Antibody variants against the transcriptional activator HlyU

An arginine on one helix of HlyU, a transcriptional activator from Alphaproteobacteria, meets both the heavy chain (HC) and light chain (LC) of the antibody Fv examined here. All structures and outcomes below are computed predictions, untested by experiment.

Target: MAILHVTFKDYKFKNMNVRDLIPASGRAADLLRSLSHPQRLLVLCALGDEERSVAELRELLDIDQVPMSQQLMRLRADGLVEARREGTTVYYRITRPEVLTVIEALHSAFCPS

Starting antibody: VH: QVQLLESGAVLARPGTSVKISCKASGFTITNYFMHWVKQRPGQGLEWIGGNDPKEGETMYDPKFQGRVTITADTSTSTVFMELSSLRSEDTAVYYCARMDEFEFDYWGQGTLVTVSS VL: DIQMTQSPSSLSASVGDRVTITCKASQDISDILSWYQQKPEKAPKSLIYYADELADGVPSRFSGSGSGTDYTLTISSLQPEDFATYYCLQGKRLPYTFGGGTKVEIK

A model of the two together, with the target as the first chain:
């Protein structure tokens, strides 16, 4: 209680609401764990807000088909992308907006313009 | 010809550990996630977990988390599963399987682990 | 976890019968469902993936259908070699989960 007597303005700029993060921390950690693979990050960046086939992703990232499919399978299993069939082609897209937010933050941090 | 060949049957005591192997031939093991599936006598199939032999990354069913370790030796094209703190309900056949994008397309012949006092 | 409810748990049938086995997922699995055949003392064998695609070498009398949460395996004309236990598997989300199995027996 004493630590909660800091003025509301001061508290909101310094890790305020740490207790509010407790329910979400597991989900956030799971997301970060899924993103902690270089090829999976590259796949998510290549997808962005678009839908792409395995063949398109392979060409964009210069990754062989079988390794690409394995990373896409892991992203799907973690709930970050979903697969859709059209004819004989399987397409993938990002399903969670918080993934895009994290990718944009990483881009800002590592890729200065 | 894709083949997964598992190690022989094991008799173990409760509280000990067992490590079983699955040797792959006919494909490049570093291209596939390799998985383990449990089947108790007369019961259904239960997924345990998997491993990326290339990167060492693992995934486990929470029910087995902390007791199971799945590893790989790429130089011998072999995947391993170690299960510790054995209990009687761990008596089962353990299958290794290769995961294609949408299915387990190739399976080992199974390894019977019997846990008895 | 996604629960897979498979029914029936067993059935008796004659050679030539049409057999239908169902799996129901506790949530949408977007057709990421596969079917396996297992004979006694043997490893499972893949039959169907992505709900309705036949695995290599699987006879055309096997078919899969369904979408969303409800999926079906059909054997159009049961053969002697088809007496086995059948399992579905959802591959959409970890942990991967199997249905409870359907034992198909000779009537």
């Amino acid at each position: 209680m004493a630590i909660l007597h800091v003025t509301f303005k001061d508290y909101k700029f310094k890790n305020m609401n740490v207790r509010d993060l407790i329910p979400a921390s597991g989900r956030a950690a799971d997301l970060l764990r899924s993103l902690s693979h270089p090829q999976r990050l590259l796949v998510l960046c290549a997808l962005g807000d678009e839908e792409r086939s395995v063949a398109e992703l392979r060409e964009l990232l210069d990754i062989d088909q079988v390794p690409m499919s394995q990373q896409l399978m892991r992203l799907r299993a973690d709930g970050l992308v979903e697969a859709r069939r059209e004819g004989t082609t399987v397409y993938y897209r990002i399903t969670r907006p918080e993934v895009l937010t994290v990718i944009e933050a990483l881009h800002s941090a590592f890729c200065p313009s | 010809q894709v083949q997964l060949l598992e190690s022989g049957a094991v008799l173990a005591r409760p509280g000990t550990s067992v490590k079983i192997s699955c040797k792959a031939s006919g494909f490049t093991i570093t291209n596939y996630f390799m998985h383990w599936v449990k089947q108790r006598p007369g019961q259904g199939l239960e997924w345990i977990g998997g491993n990326d032999p290339k990167e060492g990354e693992t995934m486990y069913d929470p029910k087995f988390q902390g007791r199971v370790t799945i590893t790989a030796d790429t130089s011998t094209s072999t995947v391993f599963m170690e299960l510790s703190s054995l209990r009687s309900e761990d008596t089962a056949v353990y299958y290794c399987a290769r995961m294609d994008e949408f299915e387990f397309d190739y399976w080992g012949q199974g390894t019977l682990v019997t846990v008895s006092s | 976890d996604i629960q897979m409810t498979q029914s029936p748990s067993s059935l008796s049938a004659s050679v030539g019968d049409r057999v239908t086995i169902t799996c129901k997922a506790s949530q949408d699995i977007s057709d990421i469902l596969s079917w396996y055949q297992q004979k006694p003392e043997k490893a499972p064998k893949s039959l169907i993936y992505y709900a309705d695609e036949l695995a290599d070498g699987v006879p055309s009398r096997f078919s899969g259908s369904g979408s969303g949460t409800d999926y079906t395996l059909t054997i159009s004309s049961l053969q002697p070699e088809d007496f086995a236990t059948y399992y579905c598997l959802q591959g959409k989300r970890l942990p991967y989960t199997f249905g409870g199995g359907t034992k198909v027996e000779i009537k």

Numbering is sequential along each chain. Each mutant is made from and compared with the incumbent, the best design so far.

The first mutant, HC Asn31 to Asp with HC Phe33 to Ile, falls far below the starting design in predicted binding. In CDR-H1, Asn31 rests on target Val66 and Phe33 on target Gln70 and Met73. The mutant has no reliable pose, but branched isoleucine may fit poorly where a flat ring lay.

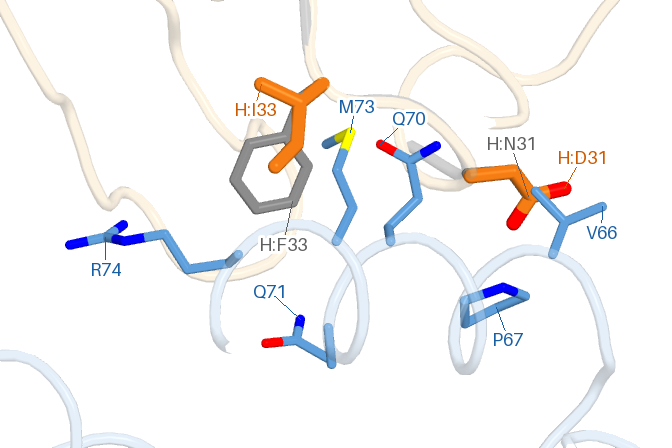
HC Asn31 to Asp and Phe33 to Ile, overlaid on the earlier pose near target Val66, Gln70 and Met73, with old side chains gray, new ones orange and target residues blue. These views use one predicted model apiece and draw its polar contacts as dashes; the text counts only contacts that most of the models share.

HC Glu57 to Gln with LC Arg93 to Leu appears to improve modelled binding. In CDR-H2, Glu57 forms salt bridges with target Arg40 and Arg74; neutral glutamine hydrogen-bonds to both and to the side chain and backbone of target Ser36. In CDR-L3, Arg93 lies against target Gly79, which leucine only grazes. Wider hydrogen bonding or less positive charge near a basic surface could explain the gain. Both mutations enter the incumbent.

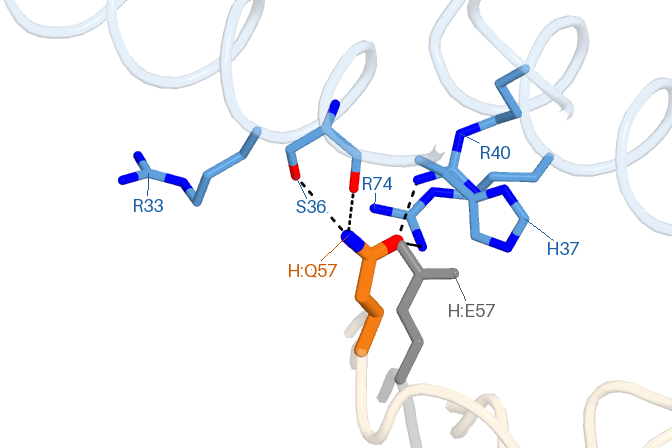
HC Glu57 to Gln beside target Ser36, Arg40 and Arg74.

With HC Phe102 to Gly and LC Asp52 to Pro, the antibody's hold is expected to loosen greatly. Phe102 in CDR-H3 covers target Arg76 and Val90, while Asp52 in CDR-L2 pairs with target Arg85. Losing the ring, the charge or both may be why no convincing complex emerges.

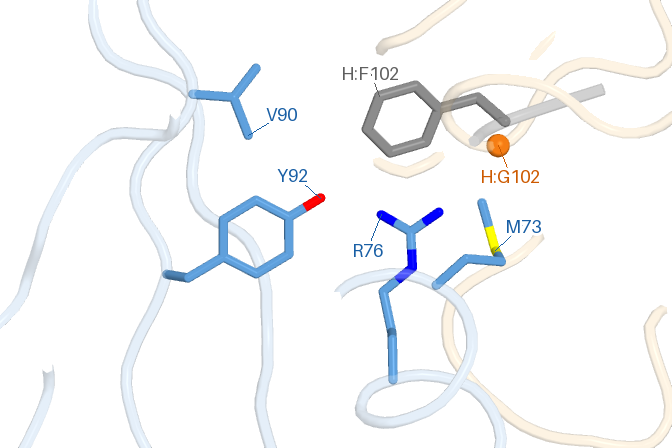
HC Phe102 to Gly near target Arg76 and Val90.

For HC Phe33 to Ser with HC Glu55 to Leu, predicted affinity declines steeply. Phe33 now spans target Gln70, Met73 and Arg74, and Glu55 in CDR-H2 leans on target His37. The new pose is uncertain, but small, polar serine is unlikely to replace the ring's packing.

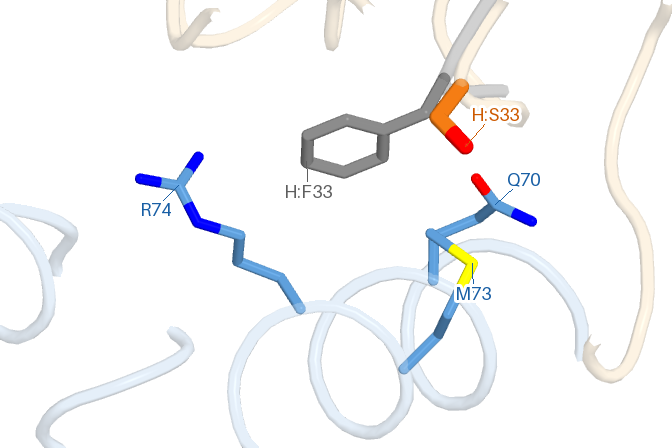
HC Phe33 to Ser, overlaid on the earlier pose near target Gln70, Met73 and Arg74.

HC Asp100 to Tyr with LC Tyr50 to Thr probably leaves the antibody binding far less tightly. Asp100 in CDR-H3 only brushes target Gln70, whereas Tyr50 in CDR-L2 lies across target Arg85 and Val90. Threonine may be too short to cover that strand surface, though without a dependable pose the added tyrosine is also suspect.

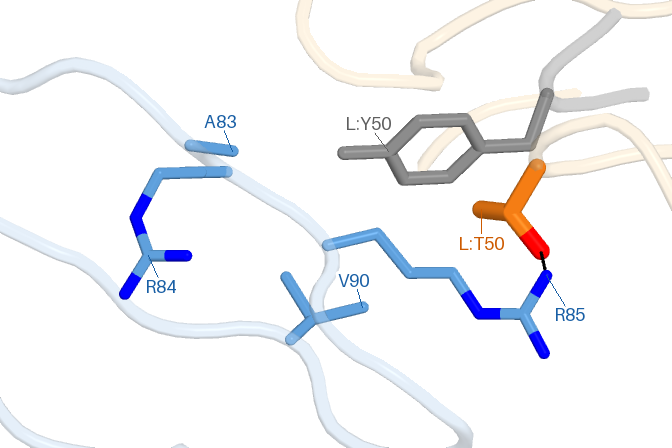
LC Tyr50 to Thr near target Arg85 and Val90.

The mutant combining LC Tyr50 to Phe and LC Tyr96 to Arg badly underperforms the incumbent in predicted binding, and its placement is unresolved. Phenylalanine keeps the ring that meets target Arg85 but lacks the hydroxyl. Arginine replaces a CDR-L3 ring on target Ala77, and a charge at this nonpolar contact seems the likelier liability.

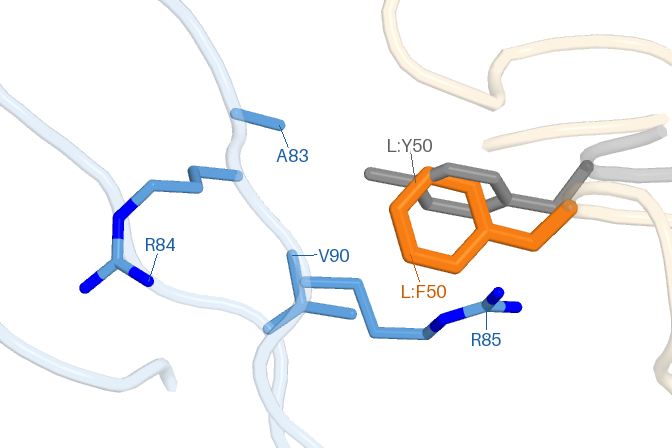
LC Tyr50 to Phe near target Arg85 and Val90.

LC Asp31 to Lys with LC Ile32 to Phe appears to impair modelled binding severely. In CDR-L1, Asp31 forms a salt bridge with target Arg85 and Ile32 touches target Arg76. No trustworthy pose results; lysine presumably turns attraction into repulsion, and phenylalanine may crowd the contact.

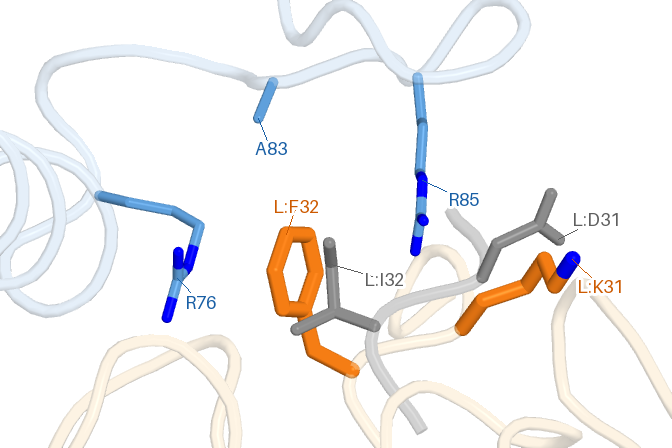
LC Asp31 to Lys and Ile32 to Phe near target Arg76 and Arg85.

Provided HC Met99 to Lys and LC Tyr96 to Phe are both present, the hold is predicted to tighten. Lys99 in CDR-H3 keeps the backbone hydrogen bond to target Gln70, but gives up methionine's packing on target Met73 and sits near the like charge of target Arg76, so its contacts do not explain the gain. Phe96 reaches target Met73 as well as Ala77, and HC Met59 gains contact with target Arg74. A nonpolar ring may suit this patch better, although neither mutation is isolated. Both are carried forward.

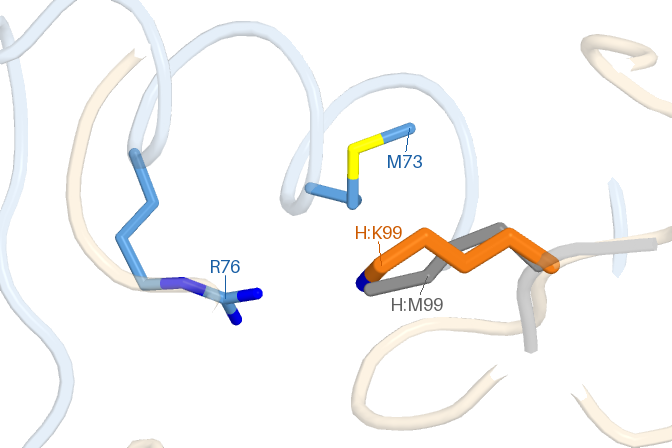
HC Met99 to Lys beside target Met73 and Arg76.

For HC Tyr32 to Phe with LC Asp52 to Trp, computed affinity drops sharply. Tyr32 in CDR-H1 rests on target Val66 and Gln70, as phenylalanine could in principle. Tryptophan cannot make the salt bridge to target Arg85, a plausible cause, although the mutant cannot be placed with confidence.

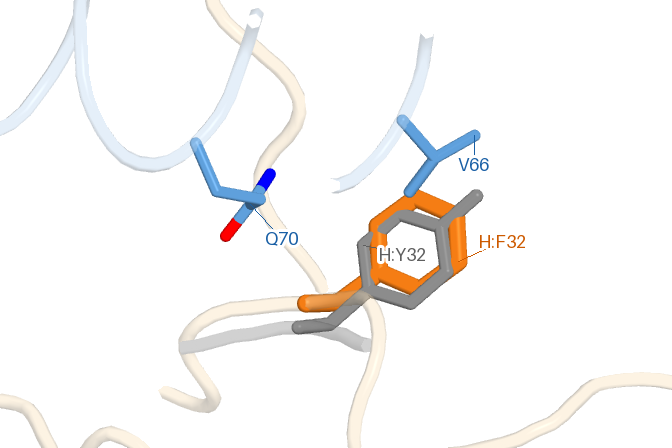
HC Tyr32 to Phe, overlaid on the earlier pose near target Val66 and Gln70.

LC Gly91 to Trp with LC Leu94 to Met probably weakens binding greatly. Both CDR-L3 residues hydrogen-bond through their backbones, Gly91 to target Arg76 and Leu94 to the backbone of target Ala77, on which it also packs. No settled pose is found, and so close an approach may leave no room for tryptophan.

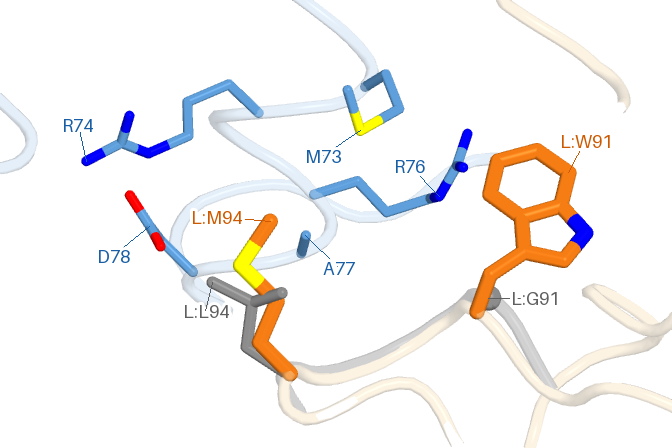
LC Gly91 to Trp and Leu94 to Met, overlaid on the earlier pose near target Arg76 and Ala77.

LC Gly91 to Trp with LC Leu93 to Trp trails the incumbent by a wide margin in predicted binding, without a credible pose. Leu93 merely skims target Arg76 through Gly79. The shared loss with the preceding mutant points toward Trp91 disturbing the backbone contact with target Arg76.

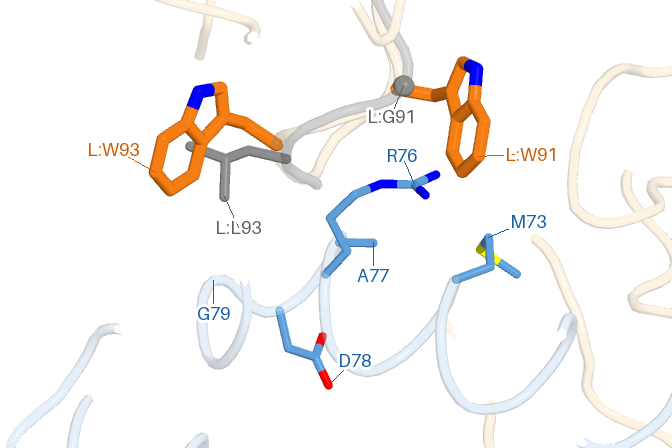
LC Gly91 to Trp and Leu93 to Trp, overlaid on the earlier pose near target Arg76 through Gly79.

LC Asp52 to Ser with LC Leu93 to Tyr appears to damage modelled binding heavily, leaving the pose in doubt. Tyrosine enlarges a marginal contact near target Gly79. Serine, like proline and tryptophan before it, removes the acid facing target Arg85, suggesting that the charge matters.

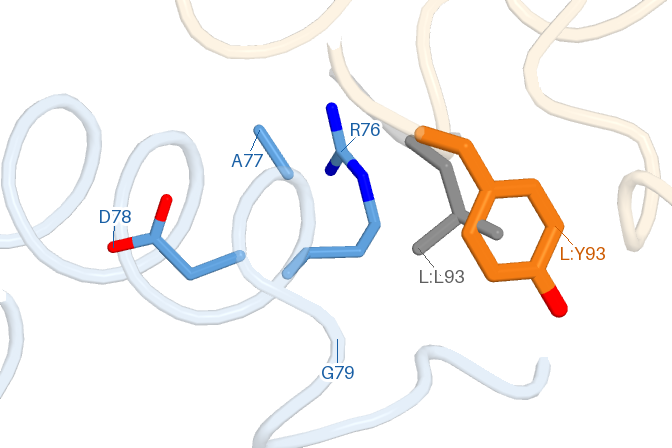
LC Leu93 to Tyr, overlaid on the earlier pose near target Arg76 through Gly79.

Given HC Gln57 to Ala and LC Gly91 to Tyr, the hold is expected to slacken drastically. Alanine cannot supply glutamine's hydrogen bonds to target Ser36 and Arg40, and tyrosine again puts a ring where glycine approaches target Arg76. Either could account for the lack of a well-defined complex.

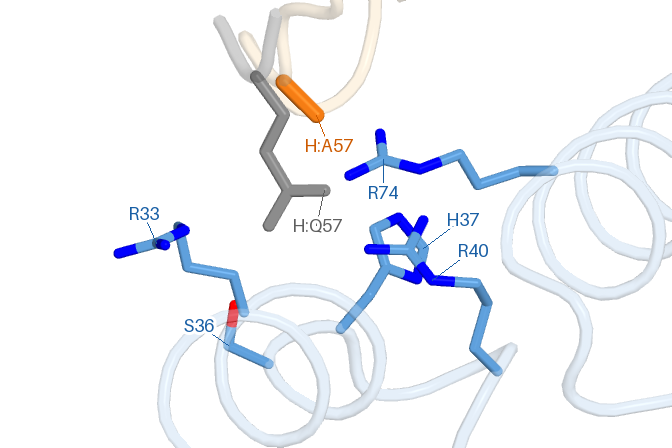
HC Gln57 to Ala, overlaid on the earlier pose near target Ser36 and Arg40.

For HC Phe102 to Ala with LC Leu93 to Ala, predicted affinity falls steeply and the pose is unreliable. Leu93 makes little contact, so the likelier cost is uncovering target Arg76 and Val90, consistent with the earlier glycine at HC position 102.

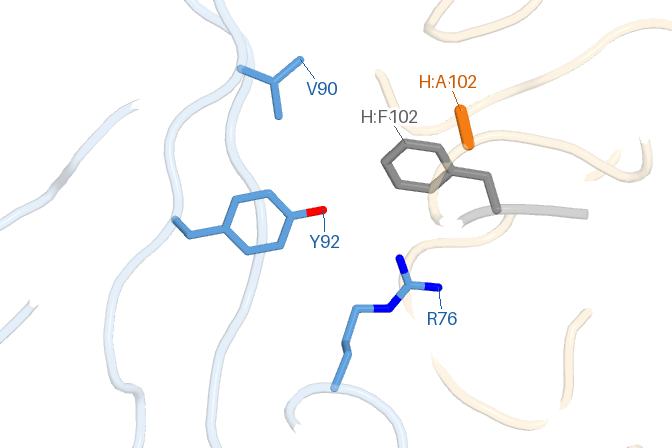
HC Phe102 to Ala near target Arg76 and Val90.

HC Asn31 to Asp with HC Phe33 to Met probably leaves binding about as tight, and the incumbent stays. Asp31, like asparagine in the incumbent, only brushes target Val66 and Gln70. Met33 keeps the backbone hydrogen bond to target Gln70 and packs on target Met73 and Arg74, though no longer on Gln70. Long, flexible methionine seems able to stand in for the ring. With Asp31 tolerated here, isoleucine becomes the likelier cause of the first mutant's loss, although the backgrounds differ.

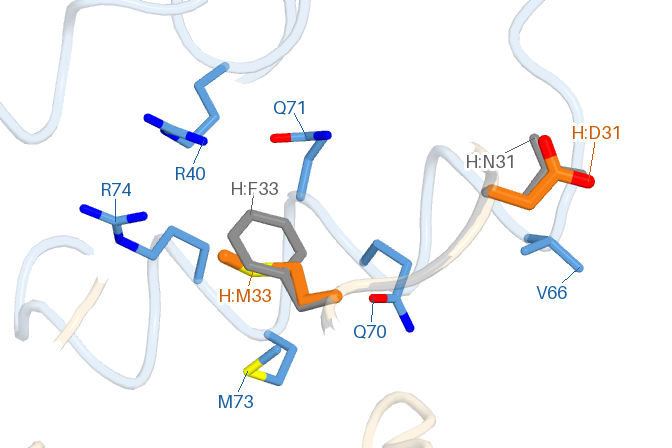
HC Asn31 to Asp and Phe33 to Met near target Val66, Gln70, Met73 and Arg74.

The best design carries HC Glu57 to Gln, HC Met99 to Lys, LC Arg93 to Leu and LC Tyr96 to Phe. Its predicted binding far exceeds that of the start, with moderate confidence in the modelled interface.

Final antibody: VH: QVQLLESGAVLARPGTSVKISCKASGFTITNYFMHWVKQRPGQGLEWIGGNDPKEGQTMYDPKFQGRVTITADTSTSTVFMELSSLRSEDTAVYYCARKDEFEFDYWGQGTLVTVSS VL: DIQMTQSPSSLSASVGDRVTITCKASQDISDILSWYQQKPEKAPKSLIYYADELADGVPSRFSGSGSGTDYTLTISSLQPEDFATYYCLQGKLLPFTFGGGTKVEIK

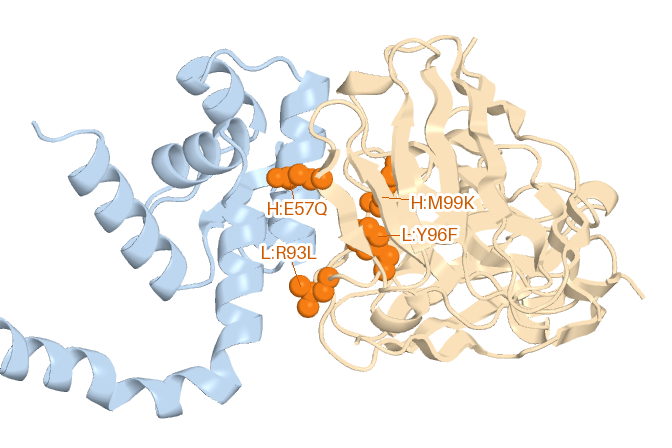
The final complex, with the target pale blue, the antibody pale orange and side chains differing from the start as orange spheres.

Although every mutation was tried in a pair, the predictions favor a consistent pattern. Target Met73 and its helix neighbors suit Phe or Met at HC position 33 and Phe at LC position 96. Target Arg76 and Val90 suit rings at HC Phe102 and LC Tyr50, respectively, while target Arg85 is met by acidic LC Asp31, Asp52 and Glu53. Polar HC Gln57 serves target Ser36 and Arg40, and the unvaried HC Glu101 hydrogen-bonds to target Ser69 and Tyr92. The predictions disfavor bulk at LC Gly91, shrinking HC Phe102, Ile or Ser at HC position 33, Arg at LC position 96, and removing or reversing the negative charge around target Arg85.